Target: bacterial plasmid stabilization protein.

Target sequence: MYKLVVTELAHQDLDGIVSYIAIQLANPTAASDFLDEVDKCYGYLKSNPMMYSKCSDGRLEKEGYRKAVIKNYILVYKVYESDKIVIVLRFFYGARDYAKLI

Starting binder sequence: QEYTETAEAVAKAFAEEFGDGNPEPRIVTVEKFQELREFVDEYVEAYNKGDKKKIAKIIKKKLKKLKKQ

Folding the sequences together gives this model.
Amino acid sequence: MYKLVVTELAHQDLDGIVSYIAIQLANPTAASDFLDEVDKCYGYLKSNPMMYSKCSDGRLEKEGYRKAVIKNYILVYKVYESDKIVIVLRFFYGARDYAKLI
Amino acid sequence: QEYTETAEAVAKAFAEEFGDGNPEPRIVTVEKFQELREFVDEYVEAYNKGDKKKIAKIIKKKLKKLKKQ
């Protein structure tokens, strides 16, 4: 099992996404469903963080960043195999926000 | 924990390389995720009951917290 570590920035991203769905879209049920998917994804990262794809952008791929797709959102993370840690770095809304990163 | 230094270094490197502009290399605790879950659970419960006054209170409290972040 890997230790899962979430950066403050990643959690701020997540908090913003959940708040947007719940408040701006007035859909707390969808926000709850999204959190369930995030929690499940965190579980998969703890057990097998290599199951998701490497980022396809040259700089992101070269540095070993990975992504998991959760509905219309992208979770970016990195694995340190020697230390058995997984570090969740960012959540992005879809390809538009992810493309700004690359 | 002993992994905090590694995680903070990685977060800093990511922000520096990809130009995020505000790289706070801090790690959140499990309490932060639980707080977010509690917000959503309270909102869903009030929503299902049709309790519009409680919904307004939950939203107001959450928006105050977001401003402080």
């Amino acid at each position: 099992m890997y230790k899962l570590v979430v950066t403050e920035l990643a959690h701020q991203d997540l908090d913003g996404i959940v708040s947007y769905i719940a408040i701006q879209l007035a859909n707390p049920t969808a926000a709850s469903d999204f959190l369930d998917e995030v929690d499940k994804c965190y579980g998969y990262l703890k057990s097998n963080p290599m199951m998701y794809s490497k980022c396809s952008d040259g700089r992101l791929e070269k540095e070993g960043y990975r992504k998991a797709v959760i509905k219309n959102y992208i979770l970016v993370y990195k694995v340190y195999e020697s230390d058995k840690i997984v570090i969740v770095l960012r959540f992005f809304y879809g390809a538009r926000d992810y493309a700004k990163l690359i | 924990q002993e992994y905090t230094e590694t995680a903070e270094a990685v977060a800093k490197a990511f922000a520096e390389e990809f130009g995020d502009g505000n790289p706070e290399p801090r790690i959140v605790t499990v309490e932060k995720f639980q707080e977010l879950r509690e917000f959503v659970d309270e909102y869903v419960e009030a929503y299902n009951k049709g309790d519009k006054k409680k919904i307004a209170k939950i939203i107001k409290k959450k928006l105050k917290k977001l401003k402080k972040q």

All structures, and every gain, loss or tie described here, were computed rather than measured.

## Mutant 1: V28E/L36N

By the model's reckoning, V28E/L36N bound far more weakly than the starting design, which remained the baseline. In binder helix 2, Leu36 had nestled among target His11, Leu14, Asp15, Val18 and Leu35, whereas the polar Asn36 reached only Asp15. In the binder's loop, Glu28 kept the backbone hydrogen bond to target Val6 but brought negative charge near target Glu8. Lost hydrophobic burial and repulsion could both have contributed.

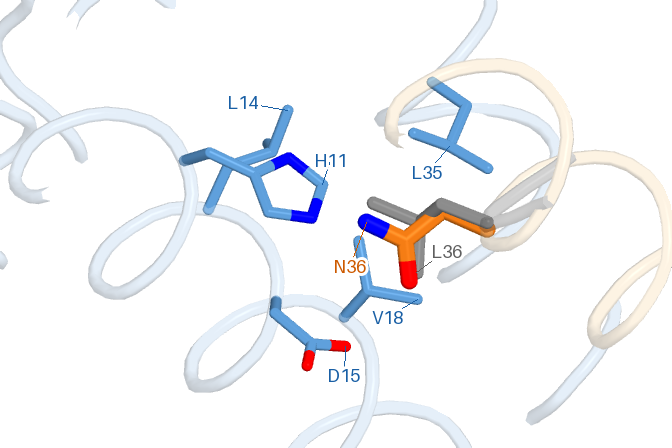
L36N, with the old side chain gray, the new one orange, and target His11, Leu14, Asp15, Val18 and Leu35 blue. Throughout, dashed lines are the polar contacts of just the one model drawn; the text follows the consensus of the predictions, so the two can differ.

## Mutant 2: E24K/V30M

The prediction marked E24K/V30M as probably a better binder, and it became the baseline. In binder helix 2, Met30 reached target Tyr42, where the shorter valine had found no lasting partner. Binder loop residue 24 merely lost a glancing contact with target Glu8. Flexible methionine against an aromatic ring seemed the likelier benefit, though neither substitution was tested alone.

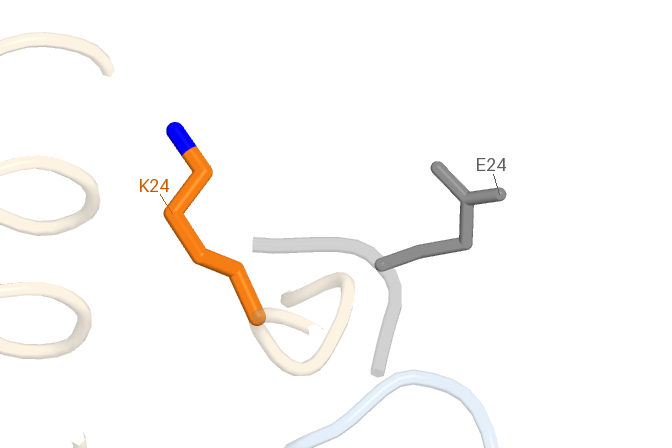
E24K, with the old binder laid onto the new pose and no target residue near enough to draw.

## Mutant 3: E16K/I58T

E16K/I58T brought no real gain or loss in predicted binding and was not kept. In binder helix 1, Lys16 formed a hydrogen bond to target Ser82 and a salt bridge to Asp83, both absent with glutamate. Position 58 in binder helix 3 stayed off the interface. Exposed polar pairs often barely repay the cost of shedding water, which may explain the tie.

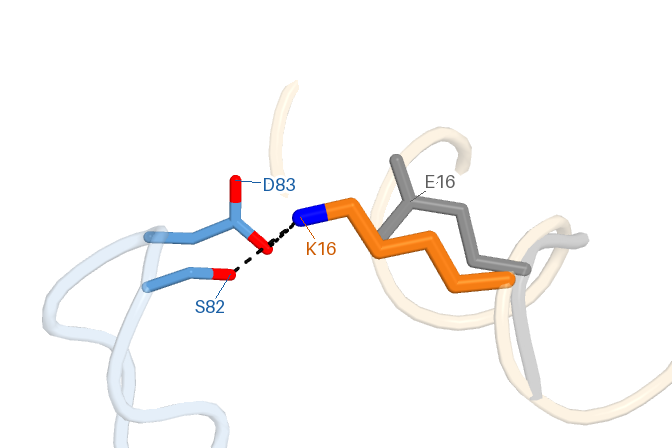
E16K beside target Ser82 and Asp83.

## Mutant 4: A13M/R26K

In silico, A13M/R26K left affinity about the same, so the baseline stood. Ala13 in binder helix 1 had only grazed target Asp83, while methionine lay against Tyr80, Asp83 and Ile85. In the binder's loop, Lys26 preserved arginine's backbone hydrogen bond to target Glu8, a bond that needs no particular side chain. The extra packing brought no evident reward.

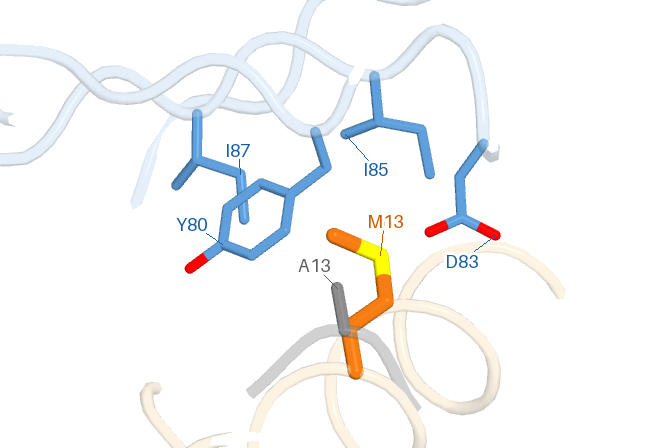
A13M among target Tyr80, Asp83, Ile85 and Ile87.

## Mutant 5: E17D/K32E/F33V

With E17D/K32E/F33V, the binder was expected to hold the target much as before, and nothing was carried forward. In binder helix 2, Val33 gave up phenylalanine's contacts with target Leu14, Leu35, Asp39 and Tyr42, and Glu32 traded packing against target His11 for a backbone hydrogen bond. In binder helix 1, Asp17 escaped the like charge of target Glu63 and bonded with Lys78 and Tyr80. These polar gains, plus a salt bridge from binder Arg37 to target Asp39, may have offset the missing ring.

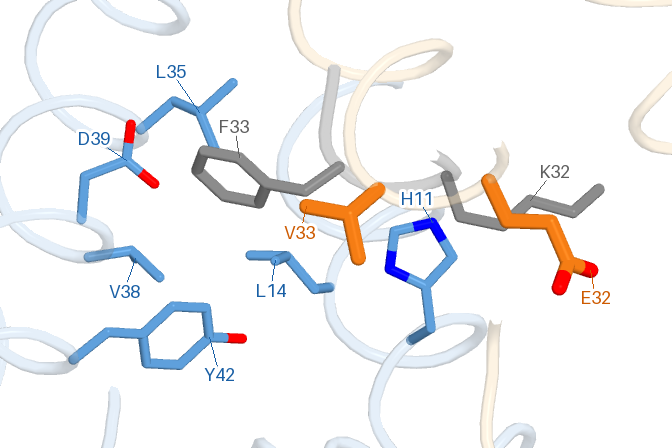
F33V and K32E with target His11, Leu14, Leu35, Val38, Asp39 and Tyr42.

## Mutant 6: V10M/K62Y

V10M/K62Y behaved in the model as a poorer binder than the baseline and was discarded. Met10 in binder helix 1 touched target Val5 and Ile87, just as valine had. In binder helix 3, Tyr62 replaced lysine's salt bridge to target Asp15 with a hydrogen bond. Binder Leu36 and Phe39 lost target Asp15 and Ala22, respectively, suggesting that the added bulk disturbed packing.

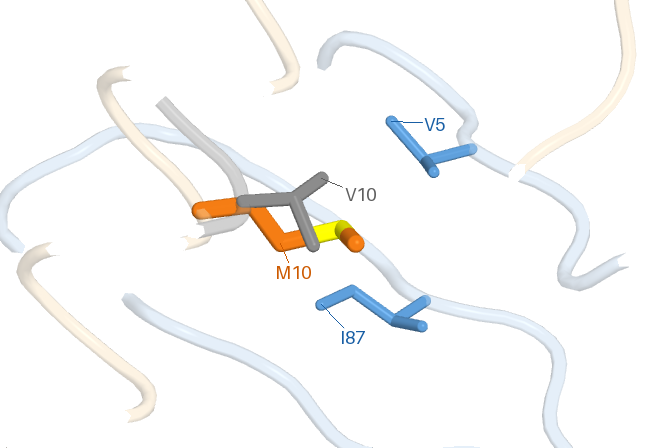
V10M beside target Val5 and Ile87.

## Mutant 7: K32L/F33I/R37K

K32L/F33I/R37K, all in binder helix 2, was dropped for far worse predicted binding. Binder Leu32 still met target His11, but Ile33 retained only target Tyr42 among phenylalanine's partners, and Lys37 lacked arginine's salt bridge to target Asp36. Since mutant 5 had tolerated losing the ring, the damage may have come from losing ring and salt bridge together, without polar compensation.

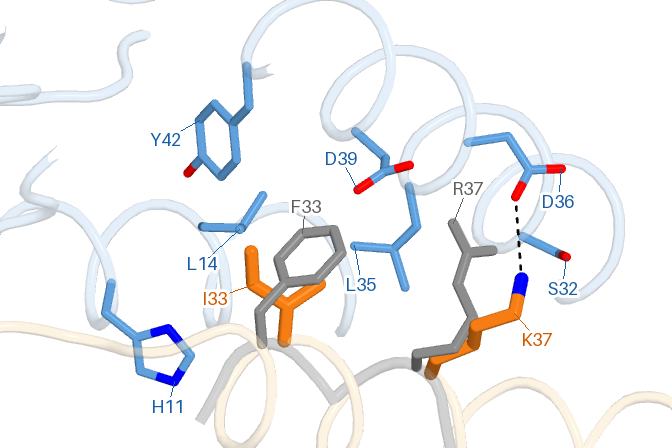
F33I and R37K with target residues including Leu14, Leu35, Asp36, Asp39 and Tyr42.

## Mutant 8: V44R/L66S

V44R/L66S was modelled as probably a worse binder, leaving the baseline in place. In binder helix 2, Arg44 kept valine's contact with target Pro28 and added Thr29, while Ser66 in helix 3 lost leucine's faint touch on target Asp15 and Ser19. Target Ala22 lost both its contact with binder Phe39 and its hydrogen bond from binder Tyr43, so the long arginine may have unsettled that end of helix 2.

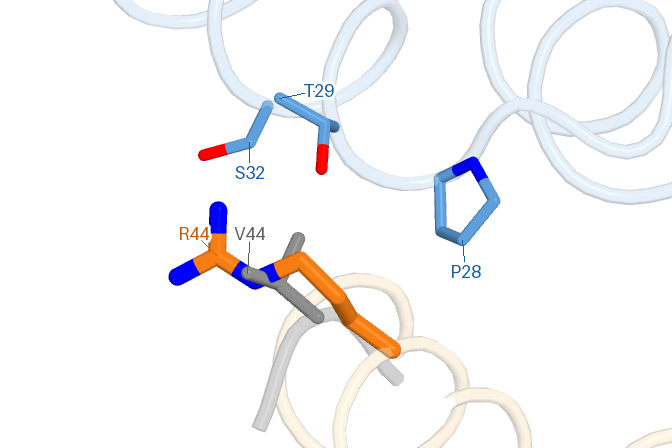
V44R near target Pro28, Thr29 and Ser32.

## Mutant 9: P25A/M30V

P25A/M30V was set aside, being predicted to bind worse than the baseline. Restoring valine in binder helix 2 removed the contact with target Tyr42, and Ala25 in the binder's loop lost proline's slight contact with target Thr7. This fitted a useful role for Met30, although replacing the rigid proline could also have loosened the loop.

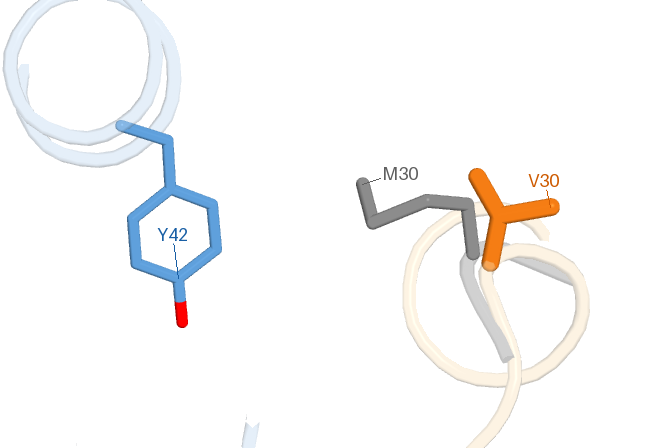
M30V beside target Tyr42.

## Mutant 10: F14M/V40T/V44A

In silico, F14M/V40T/V44A lowered affinity, and the baseline held. Phe14 in binder helix 1 had rested on target Ile87 and Leu89, whereas methionine only skimmed Thr7 and Ile87. In binder helix 2, Thr40 added target Ala31 to Ser32 and Leu35 but brought a hydroxyl to a largely nonpolar patch, and Ala44 scarcely reached target Pro28. Thinner hydrophobic packing plausibly outweighed new hydrogen bonds from binder Glu17.

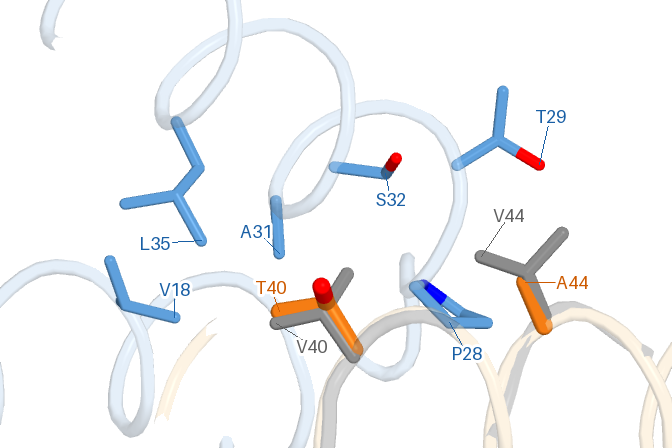
V40T and V44A with target Val18, Pro28, Thr29, Ala31, Ser32 and Leu35.

## Mutant 11: F33Y/I58V

With F33Y/I58V, the binder was expected to bind less avidly, and neither substitution was kept. Tyr33 in binder helix 2 preserved phenylalanine's contacts and added a hydrogen bond to target Asp39, while Val58 in helix 3 remained away from the target. The contacts did not explain the decline, though partly burying a hydroxyl can be costly.

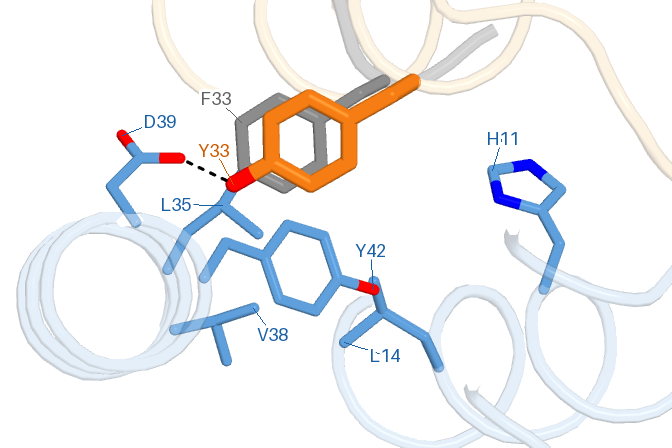
F33Y among target His11, Leu14, Leu35, Val38, Asp39 and Tyr42.

## Mutant 12: F39H/L63D

F39H/L63D behaved in the model as a severely compromised binder and was rejected. Phe39 in binder helix 2 had covered target Ala22 and Ile23, and Leu63 in binder helix 3 had also leaned on Ile23. Neither replacement held a steady contact, and binder Tyr43 lost its hydrogen bond to target Ala22. This nonpolar patch apparently offered little to polar or charged side chains.

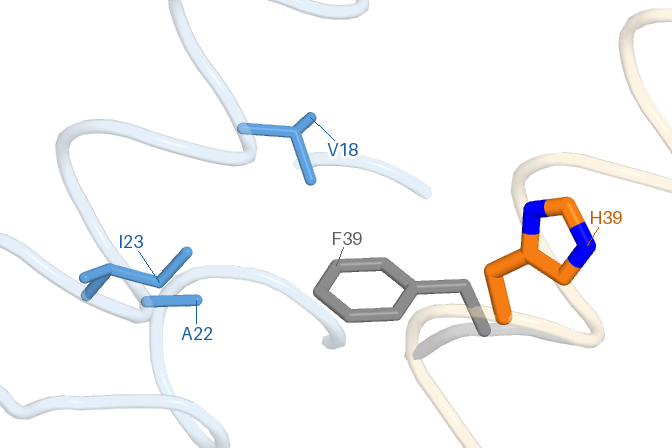
F39H near target Val18, Ala22 and Ile23.

## Mutant 13: E17W/K62Q/K65H

By the model's reckoning, E17W/K62Q/K65H was a stronger binder, and these substitutions joined E24K/V30M in the baseline. In binder helix 1, Trp17 removed a negative charge near target Glu63 and lay against target Tyr65 instead of Tyr80. In binder helix 3, Gln62 exchanged the salt bridge with target Asp15 for hydrogen bonds to Asp15 and Ser19, and touched Ile23. Binder His65 also hydrogen-bonded to target Asp15, where lysine had been idle. Aromatic contact, charge relief and the polar network could each have helped.

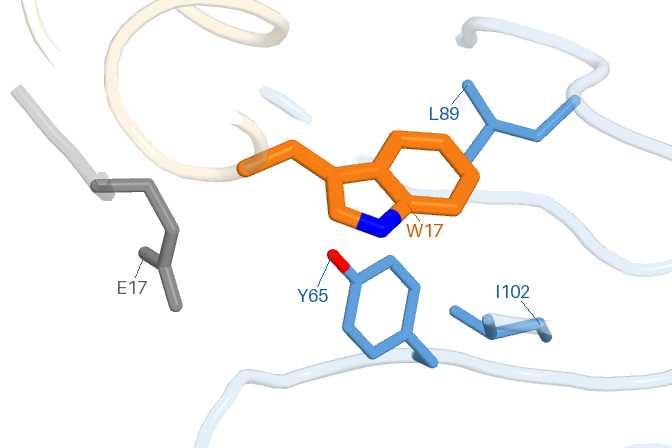
E17W with target Tyr65, Leu89 and Ile102, the old binder laid onto the new pose.

## Mutant 14: P25A/R26K/T29S

P25A/R26K/T29S, all in the binder's loop, was modelled as probably worse than the new baseline and was not adopted. Positions 25 and 29 had no stable target contact before or after, and Lys26 kept the backbone bond to target Glu8. The contacts left the result unexplained, although altered loop flexibility was a possibility.

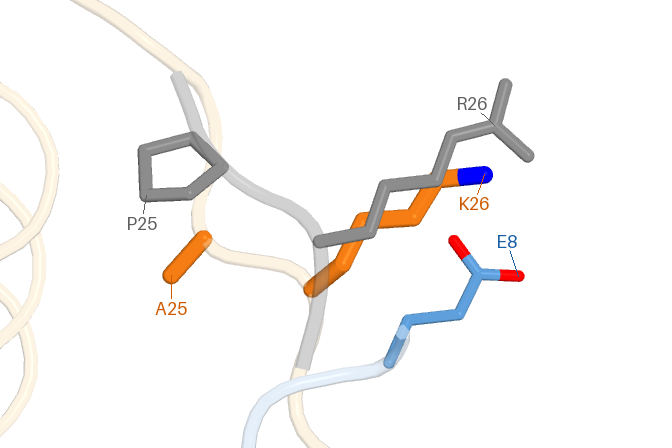
R26K and P25A near target Glu8.

## Mutant 15: V10I/E16K/R26K

V10I/E16K/R26K gave essentially no gain and no loss in predicted binding, so the baseline stayed. In binder helix 1, Ile10 met target Val5 as valine had, and Lys16 newly engaged target Tyr80, Ser82 and Asp83. Binder Lys26 maintained the loop's backbone pairing. As in mutant 3, the added salt bridge appeared to be worth little.

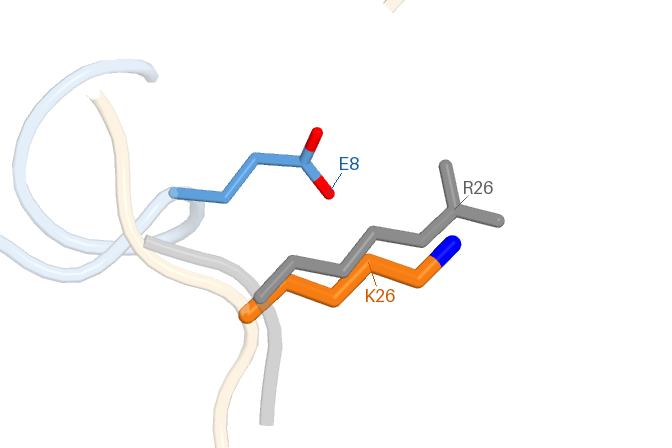
R26K beside target Glu8.

## Mutant 16: A9K/W17D

In silico, A9K/W17D, both in binder helix 1, reduced affinity and was discarded. Lys9 lost alanine's contact with target Ile85, and Asp17 swapped tryptophan's packing against target Tyr65 for a backbone hydrogen bond to target Arg59. The pose also shifted, and binder Val10 left target Val5. Charges at these formerly nonpolar contacts may have displaced the helix.

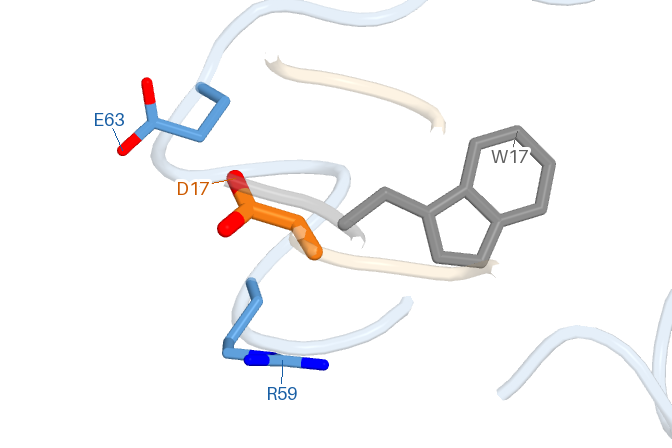
W17D with target Arg59 and Glu63, the old binder laid onto the new pose.

## Mutant 17: W17F/H65A/L66R

With W17F/H65A/L66R, the binder was expected to hold the target less tightly, and the baseline was retained. Phe17 in binder helix 1 kept target Tyr65 and added Val76, Leu89, Arg90 and Ile102. In binder helix 3, Arg66 formed a salt bridge with target Asp15, which leucine had simply touched, but Ala65 lost histidine's hydrogen bond to it. That loss may have mattered, since the otherwise richer contacts did not account for the decline.

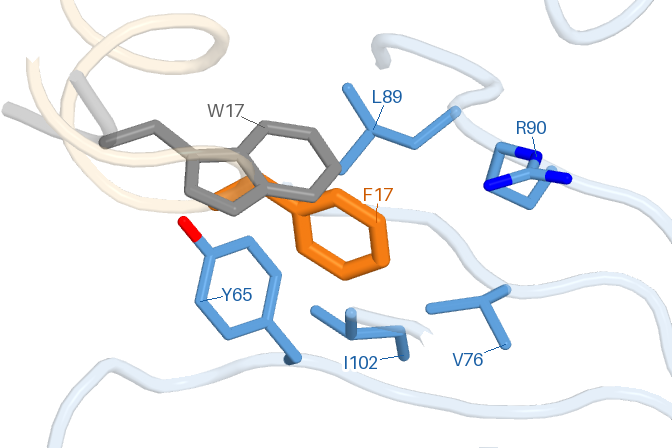
W17F among target Tyr65, Val76, Leu89, Arg90 and Ile102.

## Mutant 18: W17D/R26K/H65K

W17D/R26K/H65K behaved in the model as a weaker binder and was not kept. Asp17 in binder helix 1 left target Tyr65 for Lys78 and Tyr80, while Lys65 in binder helix 3 replaced histidine's hydrogen bond to target Asp15 with a salt bridge. Contacts at binder loop residue 26 were unchanged. The new salt bridges apparently did not make up for the tryptophan, the histidine or both.

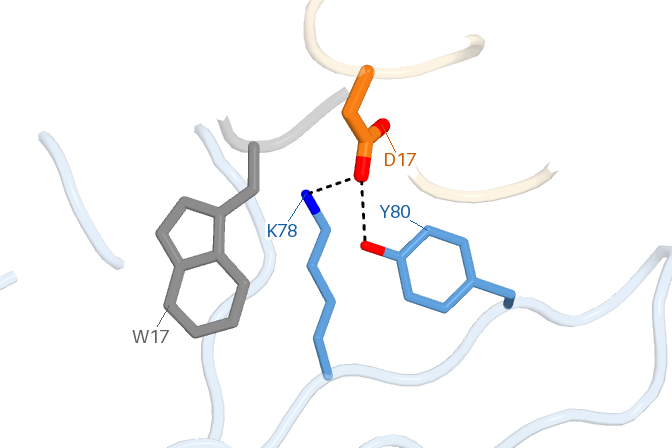
W17D with target Lys78 and Tyr80, the old binder laid onto the new pose.

## The final design

The best design was mutant 13, carrying E17W/E24K/V30M/K62Q/K65H. It was predicted to bind far better than the starting design, with a confidently modelled interface.

Final binder sequence: QEYTETAEAVAKAFAEWFGDGNPKPRIVTMEKFQELREFVDEYVEAYNKGDKKKIAKIIKKQLKHLKKQ

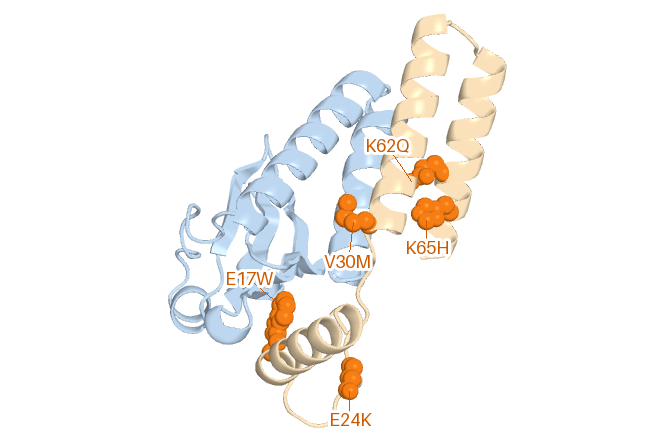
The final complex, with the target pale blue, the binder pale orange and side chains that differ from the start as orange spheres.

## What the target wanted

The predictions favored a hydrophobic face centered on binder helix 2: Phe33 and Leu36 against target Leu14 and Leu35, Phe39 and helix 3's Leu63 over target Ile23, and valines at 40 and 44 against target Leu35 and Pro28. At its edges, they favored binder Met30 reaching target Tyr42, Arg37 pairing with target Asp36, and Tyr43 bonding to the backbone of target Ala22.

Elsewhere, the preferred designs held backbone hydrogen bonds from binder residues 26 and 28 to target Glu8 and Val6, and retained binder Pro25. The best combined tryptophan at binder position 17, against target Tyr65, with the hydrogen-bonding Gln62 and His65 around target Asp15. Because substitutions always came in groups, these individual roles remained inferences.

The predictions most disfavored mutants that put polar residues at binder positions 36, 39 and 63, set an acid beside target Glu8, or replaced binder Phe33 and Arg37 together. Extra salt bridges or broader contacts along binder helix 1 were no guarantee of better predicted binding.